Substitutions in a minibinder against a Roseomonas DUF2384 protein

The target is a DUF2384 domain-containing protein from Roseomonas, or possibly one domain of it.

Target sequence: MTRAVPDARSLDDLGPLADRLLAELPALFLRQHPTVLIGSLDGGACWRDEGDIDAVEHEGVEYVPAFQLRDGRPHPTIRAVLAAFPPELTAWDRAYWFVSSEPGLGGRRPCEALDDVEALVASARQAGAEIIAKRHQTKRNLDLHAQAGRLNRASLQ

Starting binder sequence: MAKKLKLTKKEKKLLVKALSKIENAYKEGRPSDETIVELFLEVIKQFLNLKGKEIDPEIVELFQKAVKNGKGGALKTFKKIMKKIMESPEE

Predicted complex (target, then binder):
Amino acid sequence: MTRAVPDARSLDDLGPLADRLLAELPALFLRQHPTVLIGSLDGGACWRDEGDIDAVEHEGVEYVPAFQLRDGRPHPTIRAVLAAFPPELTAWDRAYWFVSSEPGLGGRRPCEALDDVEALVASARQAGAEIIAKRHQTKRNLDLHAQAGRLNRASLQ
Amino acid sequence: MAKKLKLTKKEKKLLVKALSKIENAYKEGRPSDETIVELFLEVIKQFLNLKGKEIDPEIVELFQKAVKNGKGGALKTFKKIMKKIMESPEE
């Protein structure tokens, strides 16, 4: 990592280091993947509002990942794929999915497979459901841990 | 890291805990394959640097190949490395 994240000074700093690295994911995405500013697209805000493209927000600025565009206009596959995701997912969730390899696509990234609309739609539905399920499990585990801590304090009173 | 590095139980726990945070974020769909490998390697490199060691180039090459093989390859490599850390000799 050649970013501005500070080096760990002791082994106890590795957890906080991981947290800082994860917090830098949006900035890293923007360096690794071509984007355009939404304001640079004639009608870009309309396209986003109508579901023709997705825009991600970082530090008050909206970026449109460039793989969505052909000759400066939305690729028609994008609308179909965006509509397939569960509504709980954020634009960042969808952007990360587009650039990650998918086993159901033969290891291709969705952004590299826009010609295969049916496979992308099916993959987006499944991946979205899996992401939501994992997040619910993580939240449940955290809630149980917090409840156990409160019960322990109450019983010691 | 795979070499003759002896770790205390606390050191193993701290390293695996940090790596697990990155693995969980990956399972939750956040980083891309290339990004997740960079983060995983960065934690490992900083851990080794604190121990006065450099990462074995074979480990870096293993992760680079895993990125080219997609998400399944990266996850298998993560699990293999974390398992080896927990199985390493204790100080």
């Amino acid at each position: 990592m050649t970013r501005a994240v500070p080096d760990a000074r002791s082994l106890d700093d590795l957890g906080p280091l991981a947290d800082r690295l994860l917090a830098e994911l949006p900035a890293l995405f923007l360096r690794q993947h071509p984007t355009v500013l939404i304001g640079s697209l004639d009608g870009g805000a309309c396209w986003r509002d109508e579901g023709d493209i997705d825009a991600v927000e970082h530090e008050g600025v909206e970026y449109v990942p460039a793989f969505q565009l052909r000759d400066g206009r939305p690729h028609p596959t994008i609308r179909a794929v965006l509509a397939a995701f569960p509504p709980e997912l954020t634009a960042w969730d969808r952007a990360y999915w587009f650039v990650s390899s998918e086993p159901g696509l033969g290891g291709r990234r969705p952004c590299e497979a826009l010609d295969d609309v049916e496979a992308l739609v099916a993959s987006a539905r499944q991946a979205g459901a899996e992401i939501i399920a994992k997040r619910h499990q993580t939240k449940r585990n955290l809630d149980l841990h917090a409840q156990a801590g409160r019960l322990n304090r109450a019983s010691l009173q | 890291m795979a070499k003759k590095l002896k770790l205390t139980k606390k050191e193993k726990k701290l390293l695996v805990k940090a790596l697990s945070k990155i693995e969980n974020a990956y399972k939750e769909g956040r980083p891309s394959d290339e990004t997740i490998v960079e983060l995983f390697l960065e934690v490992i490199k900083q851990f080794l640097n604190l121990k006065g060691k450099e990462i074995d180039p074979e480990i870096v090459e293993l992760f680079q190949k895993a990125v080219k093989n997609g998400k399944g390859g990266a996850l298998k490599t993560f699990k293999k490395i974390m398992k080896k850390i927990m199985e390493s000799p204790e100080e």

All structures and binding effects here were computed rather than measured, and the predictions may be mistaken.

1. Changing leucine 14 to tyrosine, isoleucine 36 to valine and phenylalanine 47 to alanine raised predicted affinity, and this became the working design. In the binder's first helix, Tyr14 lay against target Leu11 and Asp12, as the leucine had. In the second, Ala47 only grazed target Leu11 and Leu14, where the phenylalanine had packed, though binder Leu15 now reached target Leu14. Position 36 made no lasting contact either way. No single substitution could be credited.

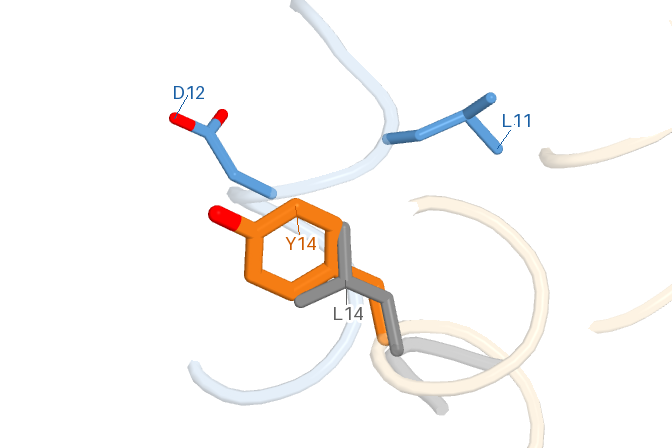
Leucine 14 to tyrosine beside target Leu11 and Asp12, with the old side chain gray, the new one orange and target residues blue. Dashes in these pictures mark polar contacts in a single prediction; some don't hold up in repeat predictions, and the text doesn't count them.

2. With leucine 15 to methionine, alanine 47 to leucine and lysine 51 to methionine, the design ranked lower. Leu47 restored packing on target Leu14, but Met15 mostly let go of that residue, and Met51 lost the lysine's faint touch on target Leu11. Refilling position 47 apparently did not make up for the other changes.

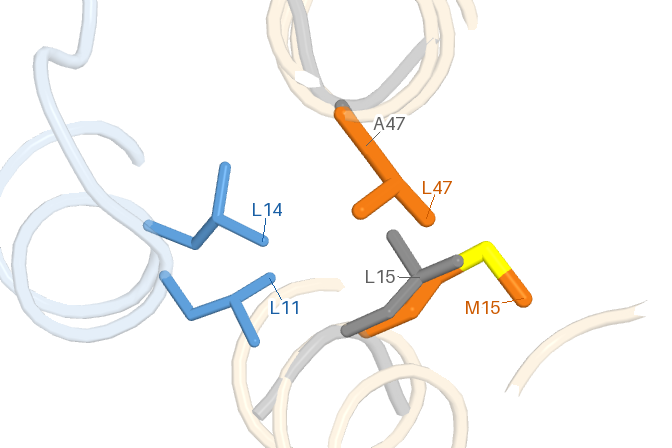
Alanine 47 to leucine and leucine 15 to methionine, with target Leu11 and Leu14.

3. Lysine 27 to glutamate was predicted to strengthen binding and was carried forward. The old lysine, in the first helix, had just brushed target Lys134, pairing two positive charges. Glutamate packed against it and formed a salt bridge, so charge complementarity was the likely reason for the gain.

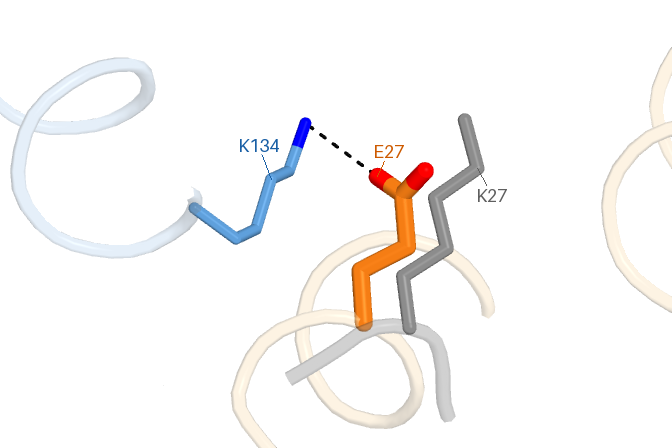
Lysine 27 to glutamate next to target Lys134.

4. Glycine 72 to lysine left predicted affinity about the same, and the working design stayed as it was. The glycine, in the fourth helix, had no stable target contact. Lysine came just within reach of target Glu130, but the opposite charges formed no salt bridge.

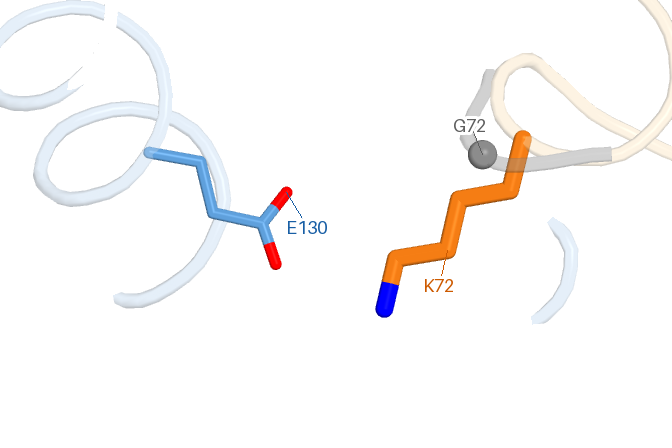
Glycine 72 to lysine near target Glu130.

5. A variant with alanine 18 to tyrosine, arginine 30 to glutamine and glutamate 34 to aspartate underperformed badly in silico. Tyr18 kept the alanine's contact with target Leu14 and hydrogen bonded to the backbone of target Leu11 and Gly15. However, binder Leu15 and Lys21 lost packing nearby, suggesting that the ring crowded the first helix away. Gln30 settled on target Tyr96, and Asp34 preserved a salt bridge to target Arg109. Their share of the loss was unclear.

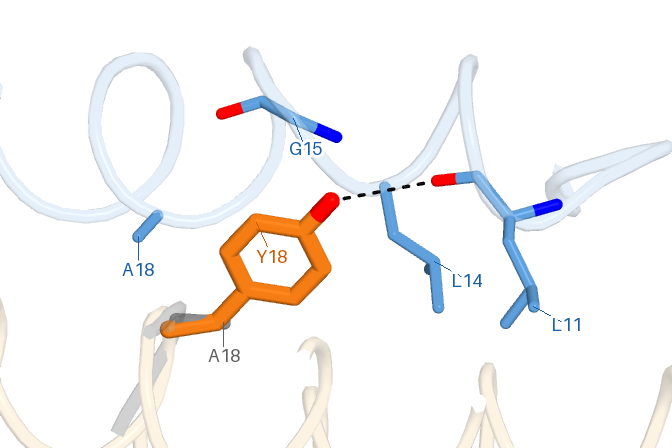
Alanine 18 to tyrosine among target Leu11, Leu14, Gly15 and Ala18.

6. Predicted affinity was much lower after valine 43 to glycine. The valine, in the second helix, had only lightly touched target Leu14, Leu17 and Leu21. Glycine's contacts were also faint, and binder Leu50 came off target Leu11. Removing the side chain may have left a hydrophobic gap or loosened the helix, costs that such light contacts would not reveal.

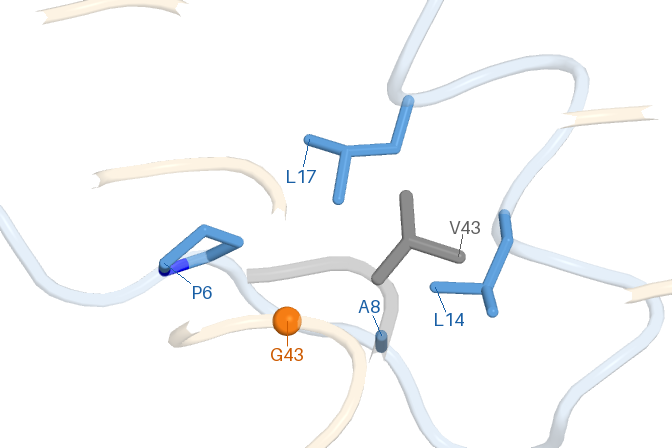
Valine 43 to glycine near target Ala8, Leu14 and Leu17, with the old binder laid onto the new pose.

7. Tyrosine 14 to isoleucine, glutamate 38 to valine and glutamate 42 to proline together ranked far lower. Ile14 kept the tyrosine's partners, but Val38 could not hydrogen bond to target Gln32 as the glutamate had, and Pro42 retained little packing on target Leu21. Binder Gln46 also lost its hydrogen bond to target Asp7. Proline lacks the amide hydrogen a helix needs, so it may have distorted this stretch.

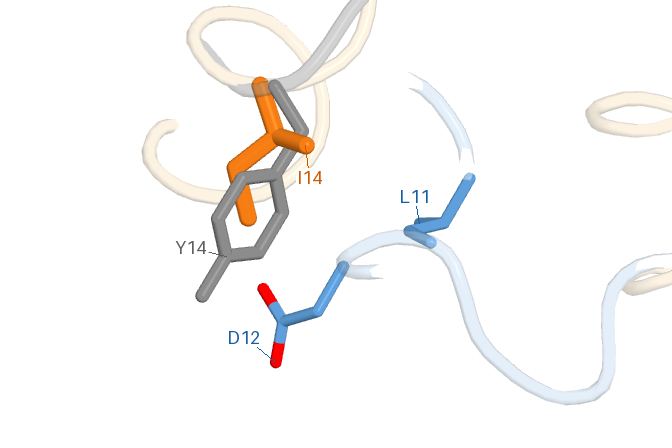
Tyrosine 14 to isoleucine beside target Leu11 and Asp12.

8. The combination of glutamate 38 to asparagine, leucine 50 to tyrosine and glycine 70 to tyrosine was predicted to weaken binding. Tyr50 added target Arg9 to the leucine's contacts with target Ser10 and Leu11, and Tyr70 reached from a loop to target Ser101. The shorter Asn38 lost the hydrogen bond to target Gln32. Extra aromatic contact did not rescue this variant.

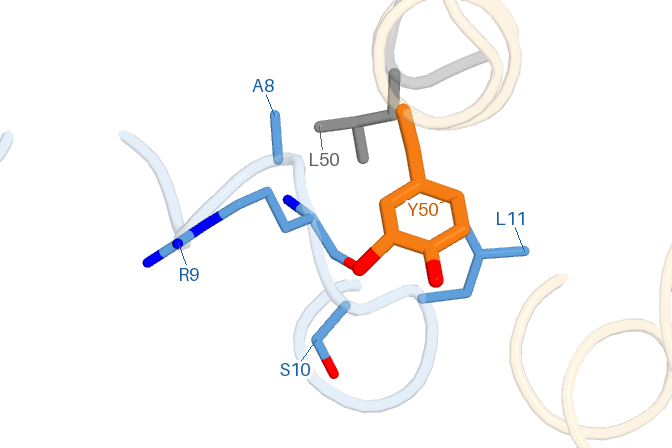
Leucine 50 to tyrosine along target Ala8, Arg9, Ser10 and Leu11.

9. On its own, glutamate 42 to proline lowered predicted affinity. It removed a negative charge near target Asp7, but traded packing on target Leu21 for target Val5, while binder Thr35 lost its hydrogen bond to target Gln32. Helix distortion plausibly outweighed any relief from repulsion. The drop was smaller than in trial 7, hinting that the other substitutions there also cost something.

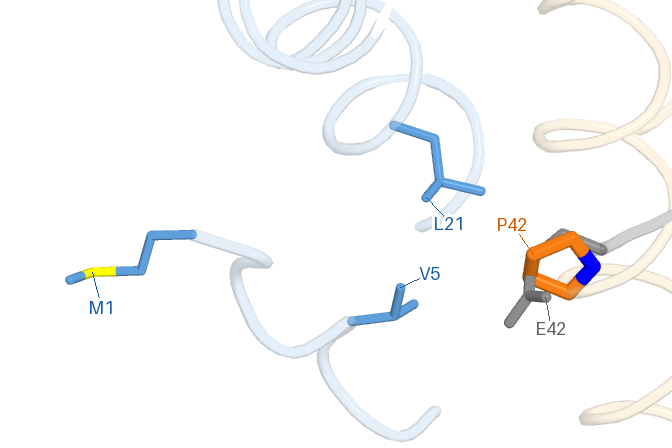
Glutamate 42 to proline, with target Met1, Val5 and Leu21.

10. Aspartate 33 to leucine outperformed the working design in silico and replaced it. At the start of the second helix, leucine kept the backbone hydrogen bond to target Ser100 but gave up the aspartate's bond to target Ser101. Binder Glu34 bonded to that serine instead, leaving target Arg109, and binder Ser32 packed on target Ser100. Not having to strip water from a charged group may have helped, but the contacts alone did not explain the gain.

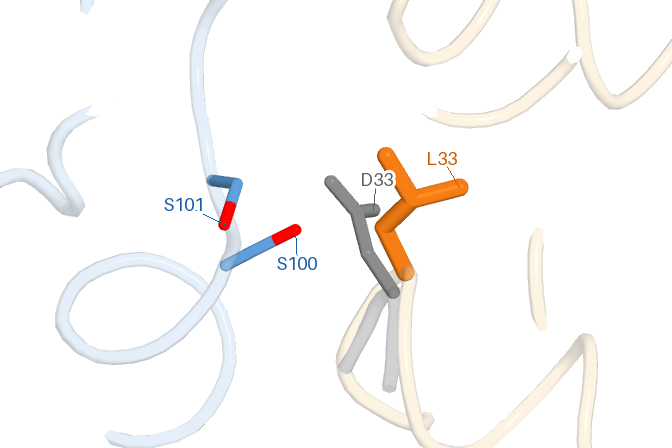
Aspartate 33 to leucine beside target Ser100 and Ser101.

11. Changing glutamate 11 to leucine, glutamate 28 to aspartate and proline 31 to lysine gave much lower predicted affinity. Positions 11 and 31 still rested on target Leu11 and Leu25, respectively. Asp28 held on to target Arg135 but lost the hydrogen bond to target Thr138, probably for lack of reach. Binder Arg30 also lost its bond to the backbone of target Leu22, so the damage may have had several sources.

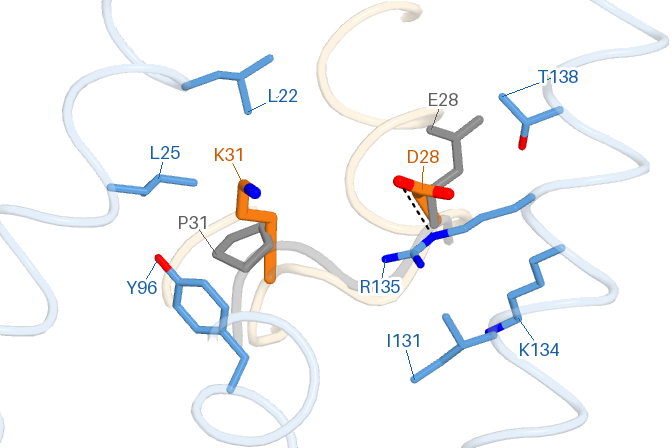
Glutamate 28 to aspartate and proline 31 to lysine, with target Leu25, Arg135 and Thr138.

12. Leucine 39 to serine ranked far lower. The leucine had packed from the second helix onto target Met1 and Leu21, and with serine the binder could no longer be placed reliably on the target. A small polar side chain presumably could not cover this greasy surface, which suggested that Leu39 was an anchor.

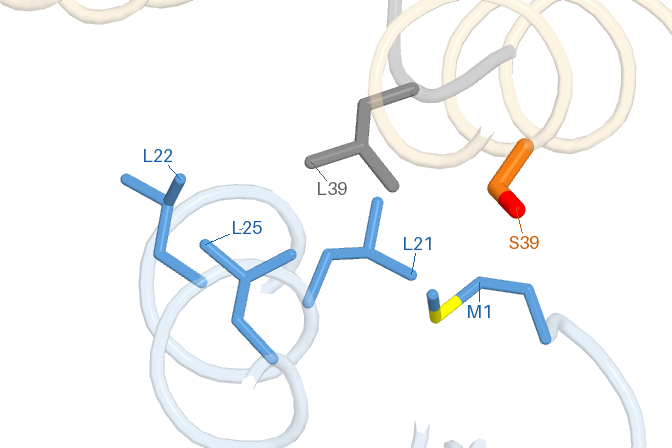
Leucine 39 to serine near target Met1, Leu21, Leu22 and Leu25, with the variant laid onto the earlier design's pose.

13. The variant carrying glutamate 34 to glutamine, asparagine 69 to lysine and lysine 84 to methionine underperformed in silico. Gln34 lost the hydrogen bond to target Ser101, Lys69 lost a marginal contact with target Pro103, and position 84 remained off the interface. The missing hydrogen bond was the most visible candidate, though it was not tested alone.

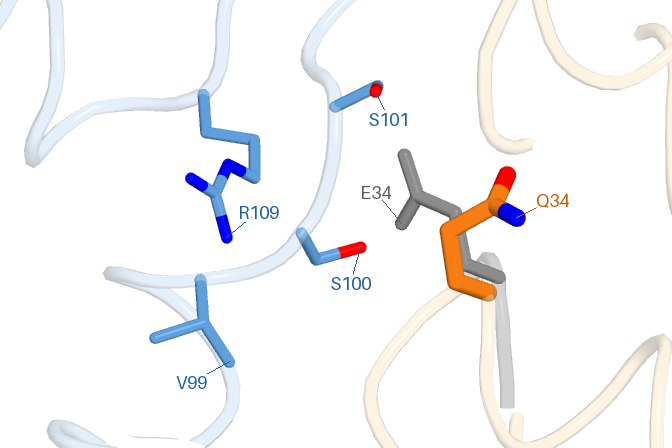
Glutamate 34 to glutamine near target Ser100, Ser101 and Arg109.

14. Alanine 18 to glutamine, proline 31 to valine and leucine 39 to tryptophan were together predicted to weaken binding. Trp39 left target Met1 and spread over target Leu21, Leu22, Leu25 and Leu28, while Val31 stayed on target Leu25. Gln18 traded target Leu14 for hydrogen bonds to the backbone of target Leu17 and Ala18. As in trial 5, binder Leu15 and Lys21 lost contacts, again suggesting little room at position 18.

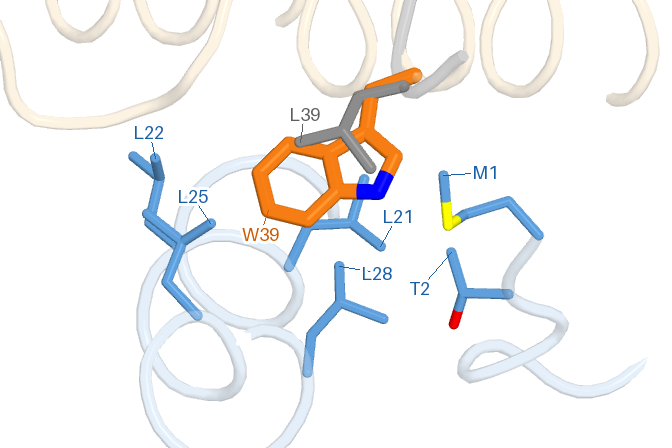
Leucine 39 to tryptophan among target Met1, Leu21, Leu22, Leu25 and Leu28.

15. Predicted affinity fell sharply with glutamate 27 to tryptophan, proline 31 to histidine and glutamine 46 to arginine. Trp27 touched target Lys134 but could form no salt bridge, and His31 added packing on target Leu22. Arg46 lay against target Ala8, Leu14 and Leu17 without the glutamine's hydrogen bonds to target Asp7 and the Ala8 backbone. Losing polar pairings at both ends of the interface likely outweighed the new packing.

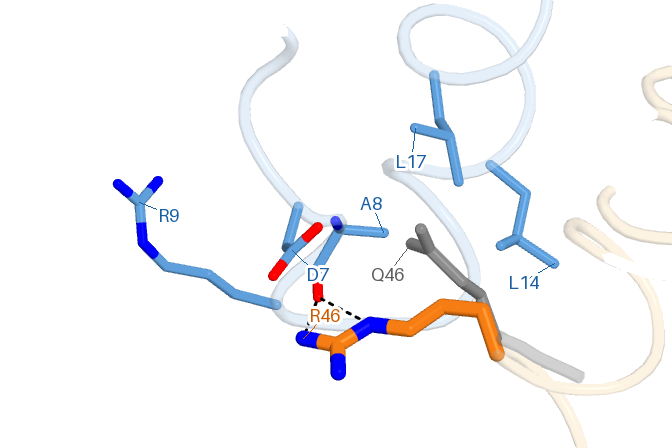
Glutamine 46 to arginine near target Asp7, Ala8, Leu14 and Leu17.

16. With glutamate 11 to aspartate, proline 31 to glycine and glycine 72 to lysine, the design ranked higher and became the working design. Asp11 stayed on target Leu11, and Lys72 skimmed target Glu130, as it had without benefit in trial 4. Gly31 largely withdrew from target Leu25, yet binder Ile22 gained packing on target Leu22 and binder Thr35 regained its bond to target Gln32. A more flexible loop may have let both helices settle, but glycine's effect was not isolated.

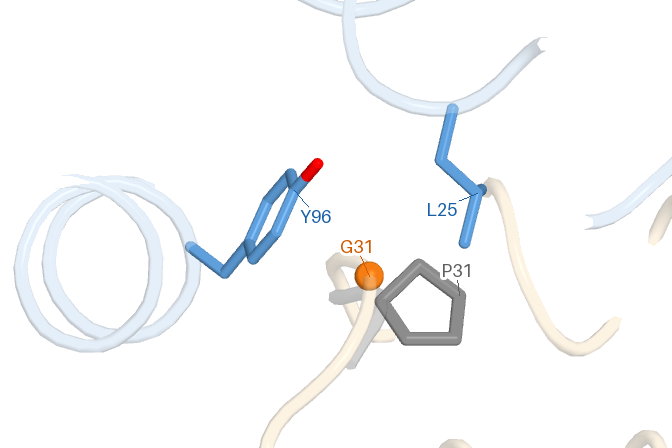
Proline 31 to glycine near target Leu25 and Tyr96.

17. Serine 32 to arginine, valine 43 to serine and glutamine 46 to asparagine were predicted to weaken binding greatly. The pose shifted. Where the small serine had made only light contact, Arg32 packed on target Val99 and brought its positive charge near target Arg109. Ser43 put a hydroxyl beside target leucines, and the shorter Asn46 kept the bond to the target Ala8 backbone but lost target Asp7. Any of these could have contributed.

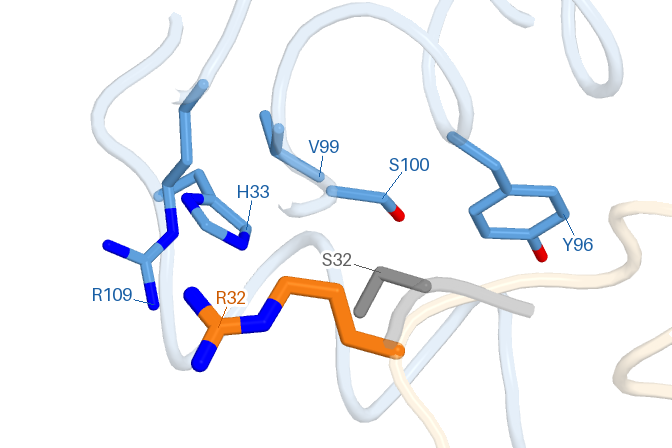
Serine 32 to arginine near target Tyr96, Val99 and Arg109.

18. Changing aspartate 11 to glutamate, serine 32 to tyrosine and leucine 39 to proline ranked far lower. Glu11 still touched target Leu11, and Tyr32 gained hydrogen bonds to target Gln32 and His33. Pro39, however, kept only target Leu21, losing target Met1, Leu22 and Leu25. The pose moved, and binder Leu33 came off target Ser100. Given trial 12, losing Leu39 was the leading suspect.

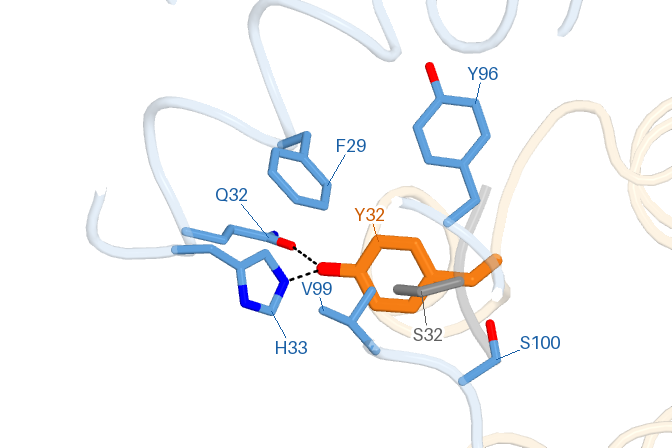
Serine 32 to tyrosine among target Gln32, His33, Tyr96 and Val99.

The best design came from trial 16 and ranked far above the start, with a confidently predicted interface. It combined Asp11, Tyr14, Glu27, Gly31, Leu33, Val36, Ala47 and Lys72.

Final binder sequence: MAKKLKLTKKDKKYLVKALSKIENAYEEGRGSLETVVELFLEVIKQALNLKGKEIDPEIVELFQKAVKNGKKGALKTFKKIMKKIMESPEE

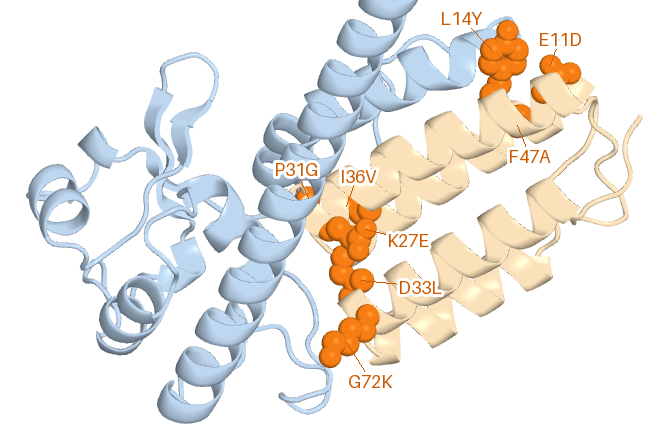
The final complex, with the target pale blue, the binder pale orange and side chains that differ from the start as orange spheres.

For this target, the predictions favored two binder helices laid over a leucine-rich surface. Binder Leu39 covered target Met1, Leu21, Leu22 and Leu25, and position 43 appeared to need a nonpolar side chain such as valine. Binder Tyr14, Leu15, Ile22 and Leu50 extended the packing, with a small alanine preferred at 18.

Around that core, the predictions favored polar side chains with the right charge and reach. The clearest case was binder Glu27 opposite target Lys134. Support for binder Glu28 at target Arg135 and Thr138, Glu34 at target Ser101, and Gln46 at target Asp7 and Ala8 came from combined substitutions and was less certain. Leucine was favored over aspartate at binder position 33, and small residues at 31 and 32 accompanied the best result.

The predictions argued against proline or glycine in the middle of the second helix, a small polar residue at 39, shorter side chains at 28 and 46, and positive charge facing target Lys134 or Arg109. Bulkier residues often added contacts in designs whose predicted affinity nevertheless fell.